The target is the cell wall protein PhiA from Chaetomiaceae.

Target sequence: MQLKVFLTLFAAAASAALLDDVPEAPRKLTLMALRSGAVFHPGIISASQNKLWLSLPADKLDAECQDGQQHTAATVYIQDGKLVLYGTGKADEGKEVPVQQFVVDRSGNGQGELNYYTQPADAPPPTGDLEVVGWEIDTSENLTFKGYNLIACPAADGSWAVWVNVDVQNPGGNEGCLGFVTRVEGNYVPVGCEYSGHP

Starting minibinder: DDDEIDELIQEIQELLQEARRNGGDPEEADEILILLFELGRAYRAYRRAHPDDDDDDEIREQIKEILQEVIEFLRQ

Predicted starting complex, target first:
Amino acid sequence: MQLKVFLTLFAAAASAALLDDVPEAPRKLTLMALRSGAVFHPGIISASQNKLWLSLPADKLDAECQDGQQHTAATVYIQDGKLVLYGTGKADEGKEVPVQQFVVDRSGNGQGELNYYTQPADAPPPTGDLEVVGWEIDTSENLTFKGYNLIACPAADGSWAVWVNVDVQNPGGNEGCLGFVTRVEGNYVPVGCEYSGHP
Amino acid sequence: DDDEIDELIQEIQELLQEARRNGGDPEEADEILILLFELGRAYRAYRRAHPDDDDDDEIREQIKEILQEVIEFLRQ
């Protein structure tokens, strides 16, 4: 552990202008949905098509990962209160490295809608009703957004789309949604992936 | 203490990554990830209920035994 951190700091020190204050790298996490009695419990949370999912069918696990393998579990981290997908750190020639960051719409129109968007690292924060900051891990290792848990809404293929549970009945018009607690687990060998989505 | 369980979990994650490279069953990997989550959740809940019980914790030893069996299974 300490040797790997030490080698990382040496590599960063070669870029000396960037090392005035080197914070610890955020924990890389996988997410588990907990709701006793639900068909998805316990459920590994996946990311695809700008959303988080439970029970996503294998043919829809479409992230492109550095190891060339399929991973059911999305890997995330929290940085400055923002929830971020752990990416490859690479870009196509001539393009900036993308960042895939989550956005929440708690307004009456959004009703807790949770999406990620792929943007340049410097992209300005969203405006209007969209929120990016407020993700926390509590003392029980549960992930919340501004104190809210998440909620799973059934889709036609047997998967469940994940929203922020802002106490709206039938968010987005979806019937049969079930709230759940999101437990985090440390991912000590994280694999960077580019997750799918509509621009 | 907690460091030992974390080290076993890290080793299991490393073995799962190696199994993926060697064509291992992704459903089996998911089942093991779920087991790790359930063990971690149960252990943390026990620790919060019993903060003074550091070294004589029978639950802690049972968790370590399960994690060791998973490691042995993955090393085959």

All structures and outcomes here are computed, not measured in experiments.

Should I prioritize E14→M/R20→Q when choosing which binders to make? No, predicted binding falls, so the starting design remains the parent. On the binder's first helix, M14 rests against target V189 as the glutamate did. Q20 keeps arginine's hydrogen bond to the target's Q70 backbone but loses its packing on H71, and the pose shifts. The shorter reach may contribute.

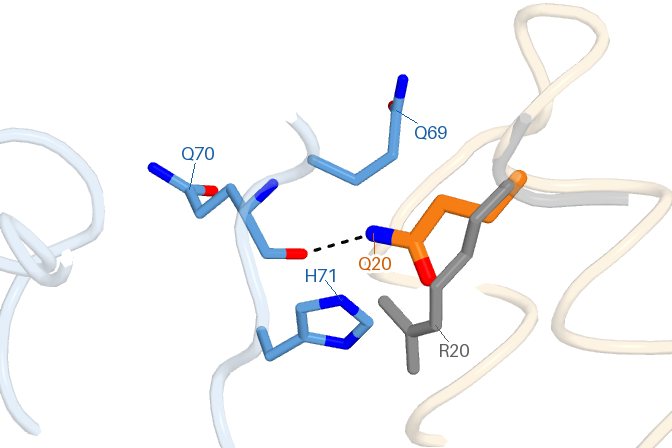
R20→Q near target Q69, Q70 and H71, with the old binder overlaid on the new pose (old side chain gray, new orange, target blue). Only one of the repeated predictions is pictured each time, with dashes for its possible hydrogen bonds; the text follows the consensus of the predictions, so the two can differ.

Does R20→Y/D30→A make the modelled association less stable? Yes, much less, and no reliable pose emerges. Binder D30, on the second helix, packs against target I44 and T72 and hydrogen-bonds to T72. Alanine cannot make that bond, and a rigid tyrosine may fit poorly where R20 reaches target Q70 and H71.

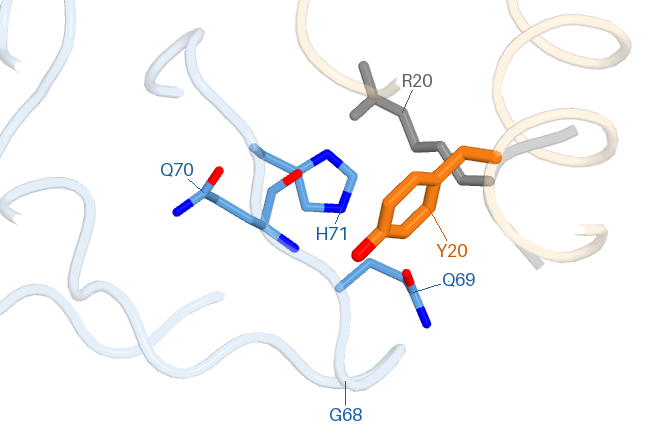
R20→Y overlaid on the parent's pose, near target Q70 and H71.

Is Q17→N/R41→H predicted to bind better, worse or the same as the parent? Much better, and it becomes the parent. Binder Q17 only grazes the target, whereas the shorter N17 hydrogen-bonds to the target's V189 backbone. H41 still packs on target L34 but no longer sets a positive charge beside R183. Either edit could help.

The pose also shifts. Binder D6 gains a hydrogen bond to target Y188, while binder Q13 loses its packing on that ring and binder R20 loses its bond to target Q70.

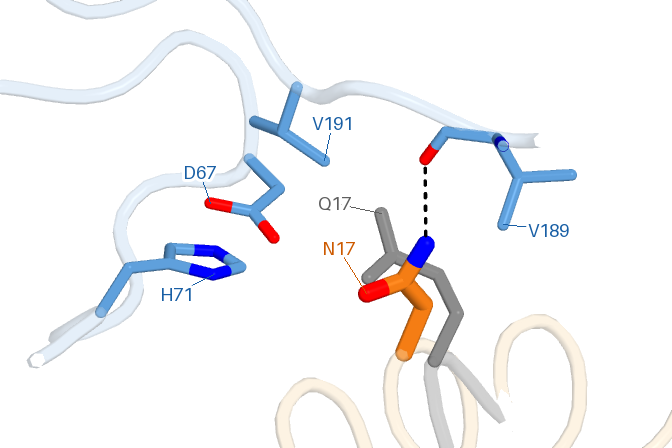
Q17→N among target D67, H71, V189 and V191.

What's the predicted binding outcome of E38→S/R44→Q? A large reduction. On the binder's second helix, E38 lies against target P42, and R44 forms a salt bridge with target E185 despite the nearby R183. Serine makes no lasting contact, and neutral Q44 packs on target E141 without the bridge. Both losses plausibly count.

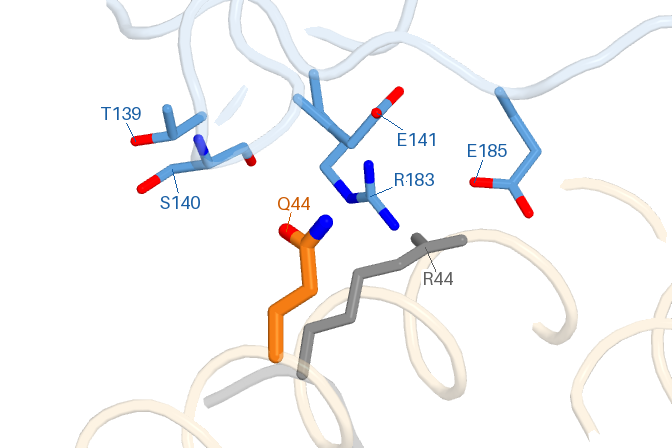
R44→Q beside target E141, R183 and E185.

Is I34→F/R44→E worth prioritizing? No, predicted binding drops sharply, leaving no dependable pose. Binder I34 packs on target I44, where a phenyl ring may be too bulky. Glutamate at binder position 44 would face target E185 with a like charge in place of the salt bridge.

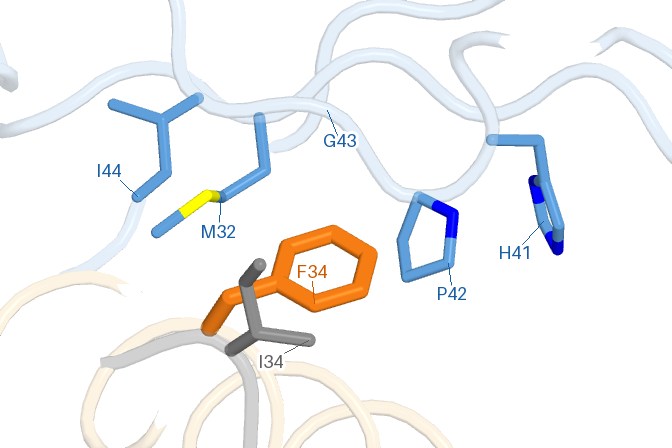
I34→F overlaid on the parent's pose, near target M32, P42 and I44.

Does Q13→E/R44→E destabilize the predicted complex? Yes, greatly, and the binder cannot be placed with confidence. Its Q13 hydrogen-bonds to the target backbone at G186 and Y188. Glutamate has a similar shape but cannot donate hydrogen bonds, a possible cost on top of the charge reversal at 44.

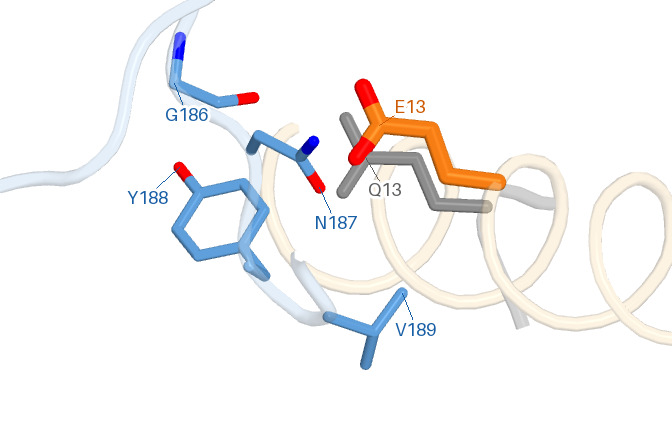
Q13→E overlaid on the parent's pose, beside target G186 and Y188.

How does Q13→E/R20→Q compare with the parent in predicted binding? It is much worse, with an uncertain pose even though binder R44 is intact. Both edits affect the first helix, removing the amide that bonds to the target backbone and shortening the side chain that lies along target Q69 and H71.

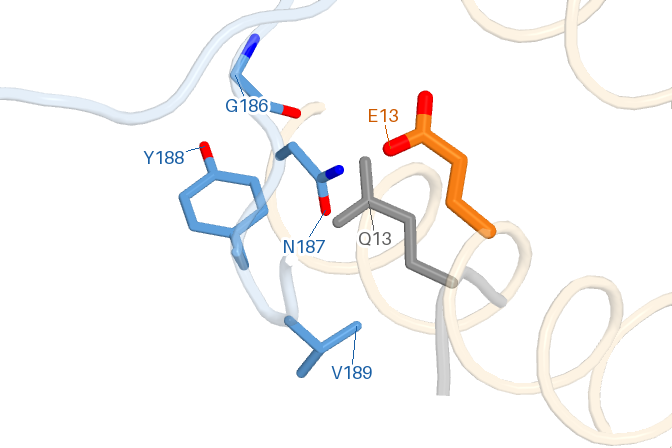
Q13→E overlaid on the parent's pose, along target G186 to V189.

What does R20→Y/F37→L do to computed binding? It reduces it severely, and no convincing pose remains. Binder F37, on the second helix, spreads over target M32, L34, P42, R183 and E185. Leucine is hydrophobic too but probably covers less of this patch, while tyrosine may disturb R20's packing site at target Q69 and H71.

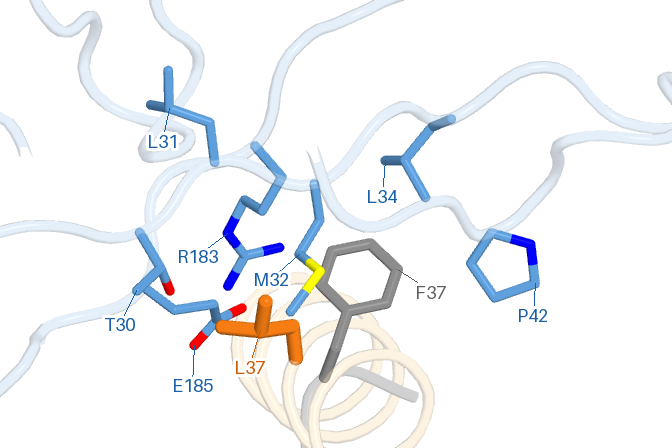
F37→L overlaid on the parent's pose, among target M32, L34, P42, R183 and E185.

Should F37→K/D54→S go high on my list? No, predicted binding falls steeply and the pose is unresolved. Binder D54 sits in a loop without persistent target contact. That makes lysine the likelier cause, since it brings a flexible, charged chain to the largely nonpolar patch under F37.

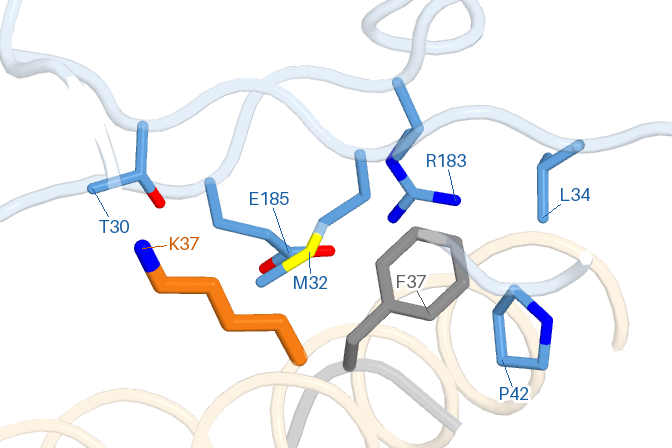
F37→K overlaid on the parent's pose, near target M32, L34 and R183.

Is the modelled association less stable with L33→D/D54→S? Yes, far less, with no trustworthy placement. Binder L33 packs from the second helix onto target I44. Aspartate is shorter, costly to bury and less suited to a helix, so it seems more responsible than the loop edit.

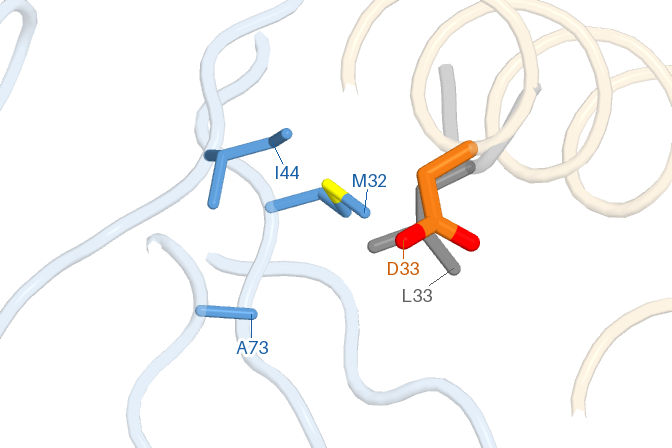
L33→D overlaid on the parent's pose, near target M32, I44 and A73.

Can you tell me whether Q13→T/F37→D is expected to bind better or worse than the parent? Much worse, and the model settles on no pose. Threonine is probably too short for Q13's bonds to the target backbone. Aspartate replaces the binder's broad aromatic contact with a small charged group near target M32 and L34.

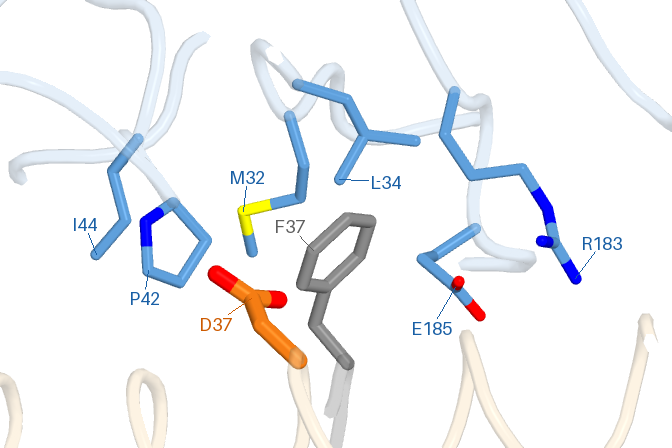
F37→D overlaid on the parent's pose, near target M32, L34 and P42.

What's the expected effect of N17→E/F37→L on binding? A large loss, with no reliable pose. Glutamate is longer than binder N17 and lacks its donor group, which may break the bond to the target's V189 backbone. Leucine again offers less surface than phenylalanine.

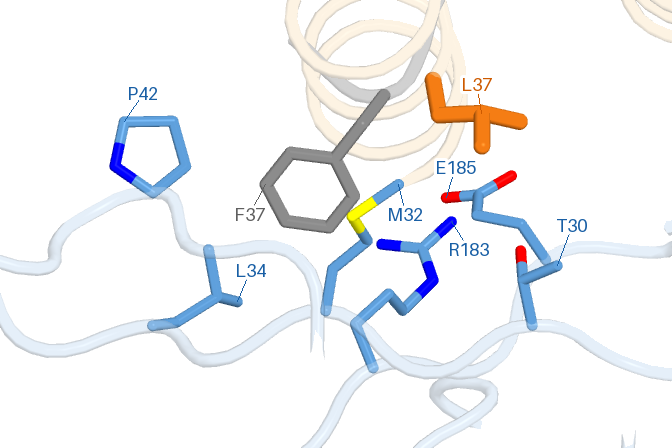
F37→L overlaid on the parent's pose, facing target M32, L34 and E185.

Should I favor making Q13→R/R44→P? No, predicted binding falls a long way and the placement is uncertain. Arginine can donate hydrogen bonds but may overshoot the target backbone that Q13 reaches. Proline cannot form the salt bridge to target E185 and may kink the binder's second helix.

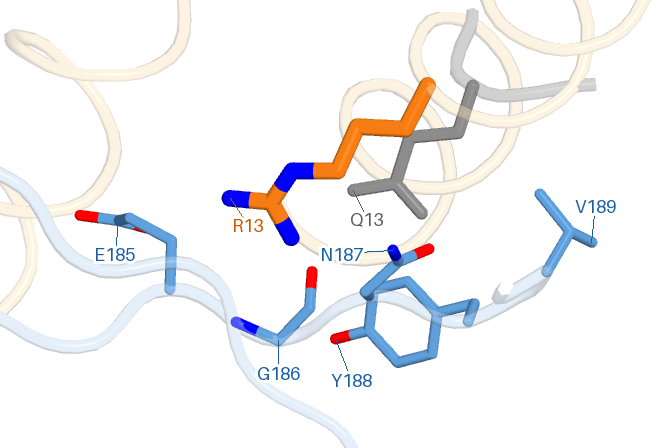
Q13→R overlaid on the parent's pose, along target E185 to V189.

Does R20→Q/H41→R make the computed association less stable? Yes, it does. Binder Q20 keeps the packing on target Q69 and gains a bond to the Q70 backbone, but loses H71. The restored R41 only brushes target L34, where histidine packs. These losses appear to outweigh the new bond.

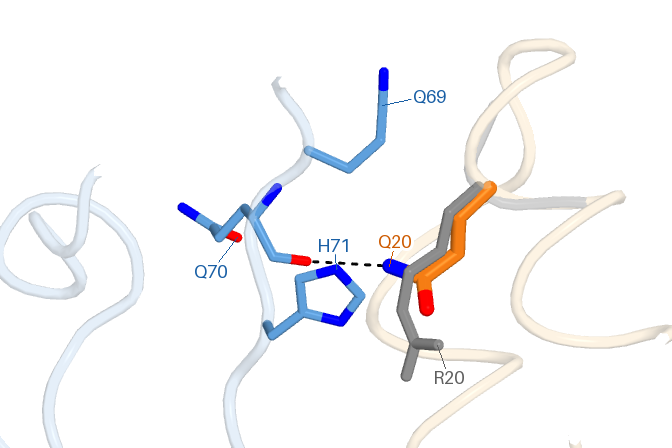
R20→Q beside target Q69, Q70 and H71.

Is N17→R/D30→L better, worse or the same in predicted binding? Far worse, without a credible pose. Arginine may be too long where binder N17 meets the target's V189 backbone. Leucine could pack on target I44, but it cannot replace D30's hydrogen bond to T72.

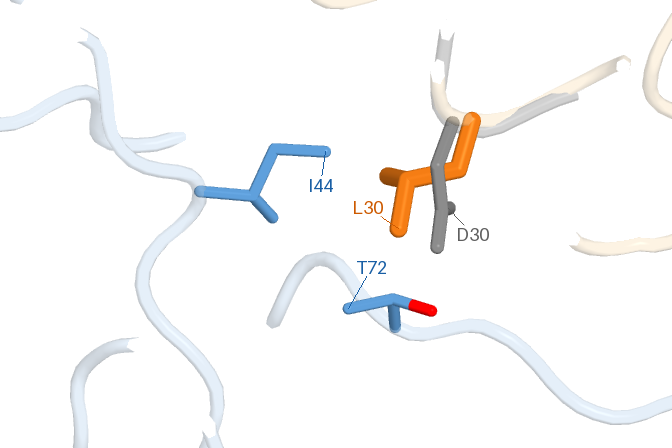
D30→L overlaid on the parent's pose, beside target I44 and T72.

What happens to modelled binding with Q10→H/G40→K? It drops heavily, and the pose becomes unreliable. Binder Q10 packs on target Y188, while binder G40 has no consistent contact. Histidine may fit the tyrosine poorly or lysine may crowd the interface, but the contacts do not settle the cause.

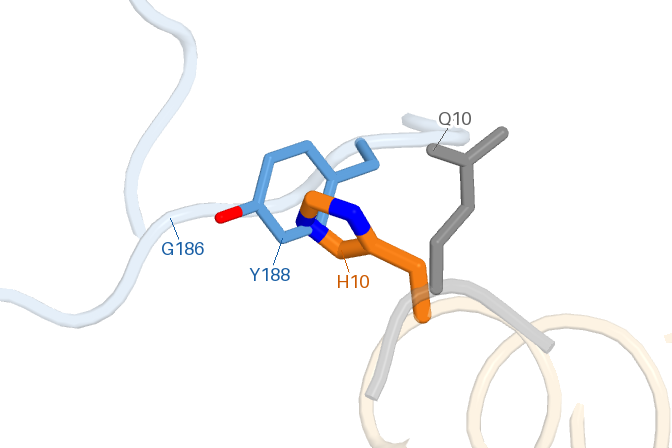
Q10→H overlaid on the parent's pose, near target G186 and Y188.

Should I prioritize N17→V/R47→E? No, predicted binding is much weaker. Valine loses the hydrogen bond to the target's V189 backbone and only skims V189 and V191. Binder position 47 makes no stable contact before or after, so the lost bond is the likelier cause. New contacts from binder Q13 to target Y188 and binder R20 to target H71 do not compensate.

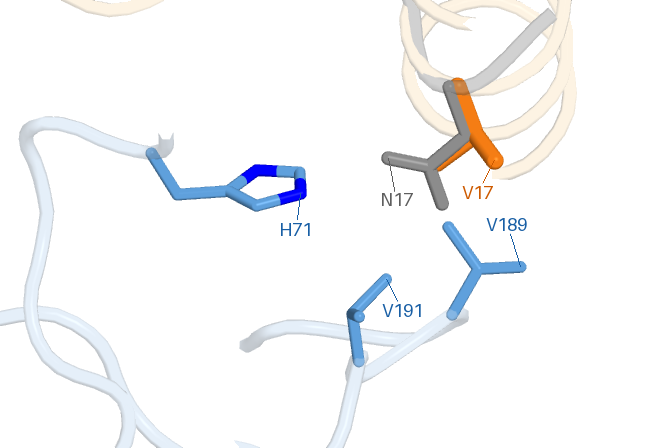
N17→V near target H71, V189 and V191.

Does D6→M/Q10→R make the predicted association less stable? No, it becomes more stable, and both edits are kept. On the binder's first helix, M6 gives up aspartate's hydrogen bond to target Y188 but still packs on it. R10 retains glutamine's contact with Y188 and extends to V189. Longer side chains may cover this target loop better, though neither edit is tested alone.

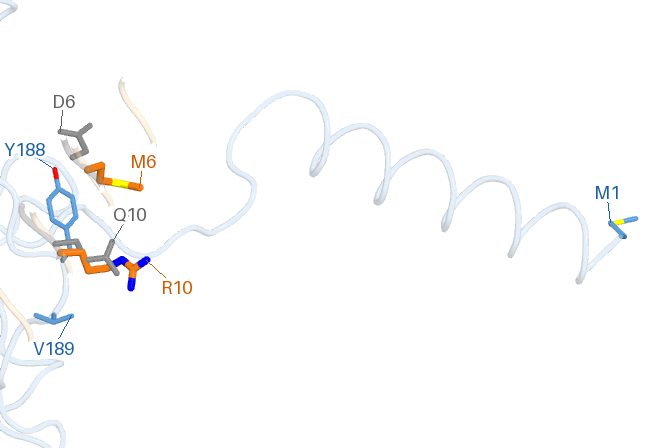
D6→M/Q10→R near target Y188 and V189.

This variant, D6→M/Q10→R/Q17→N/R41→H relative to the start, is the best overall. It has a confidently modelled interface and is predicted to bind much better than the starting design.

Final sequence: DDDEIMELIREIQELLNEARRNGGDPEEADEILILLFELGHAYRAYRRAHPDDDDDDEIREQIKEILQEVIEFLRQ

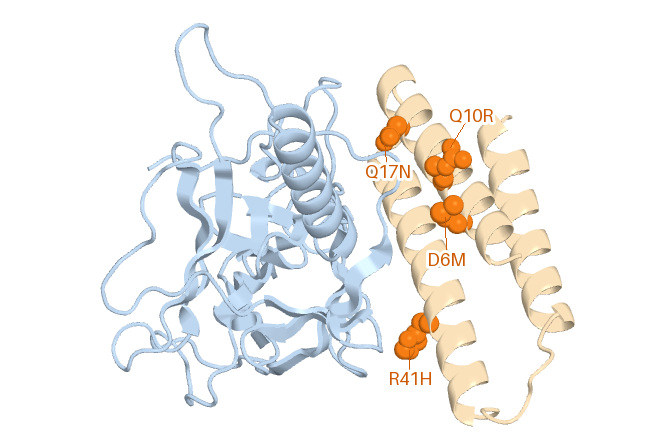
The final complex, with the target pale blue, the binder pale orange and side chains that differ from the start as orange spheres.

What does this target want from a binder? Because the edits come in pairs, individual preferences are inferences. On the first helix, the predictions favor side chains with long nonpolar stretches, M6, I9 and R10, against target Y188. They also favor amides of the right length, Q13 and N17, bonding to the target backbone at G186, Y188 and V189, and a long R20 beside target Q69 and H71.

On the second helix, they favor D30 bonding to target T72, aliphatic L33 and I34 on target I44, aromatic F37 over the patch around target M32 and L34, and R44 paired with target E185. Histidine at binder position 41 avoids a positive charge beside target R183, although it is not among the final design's main contacts.

The predictions argue against replacing the binder's amides at 13 and 17, shortening R20, losing the hydrogen bond at 30, putting charged or smaller residues at 33 or 37, and removing the positive charge at 44.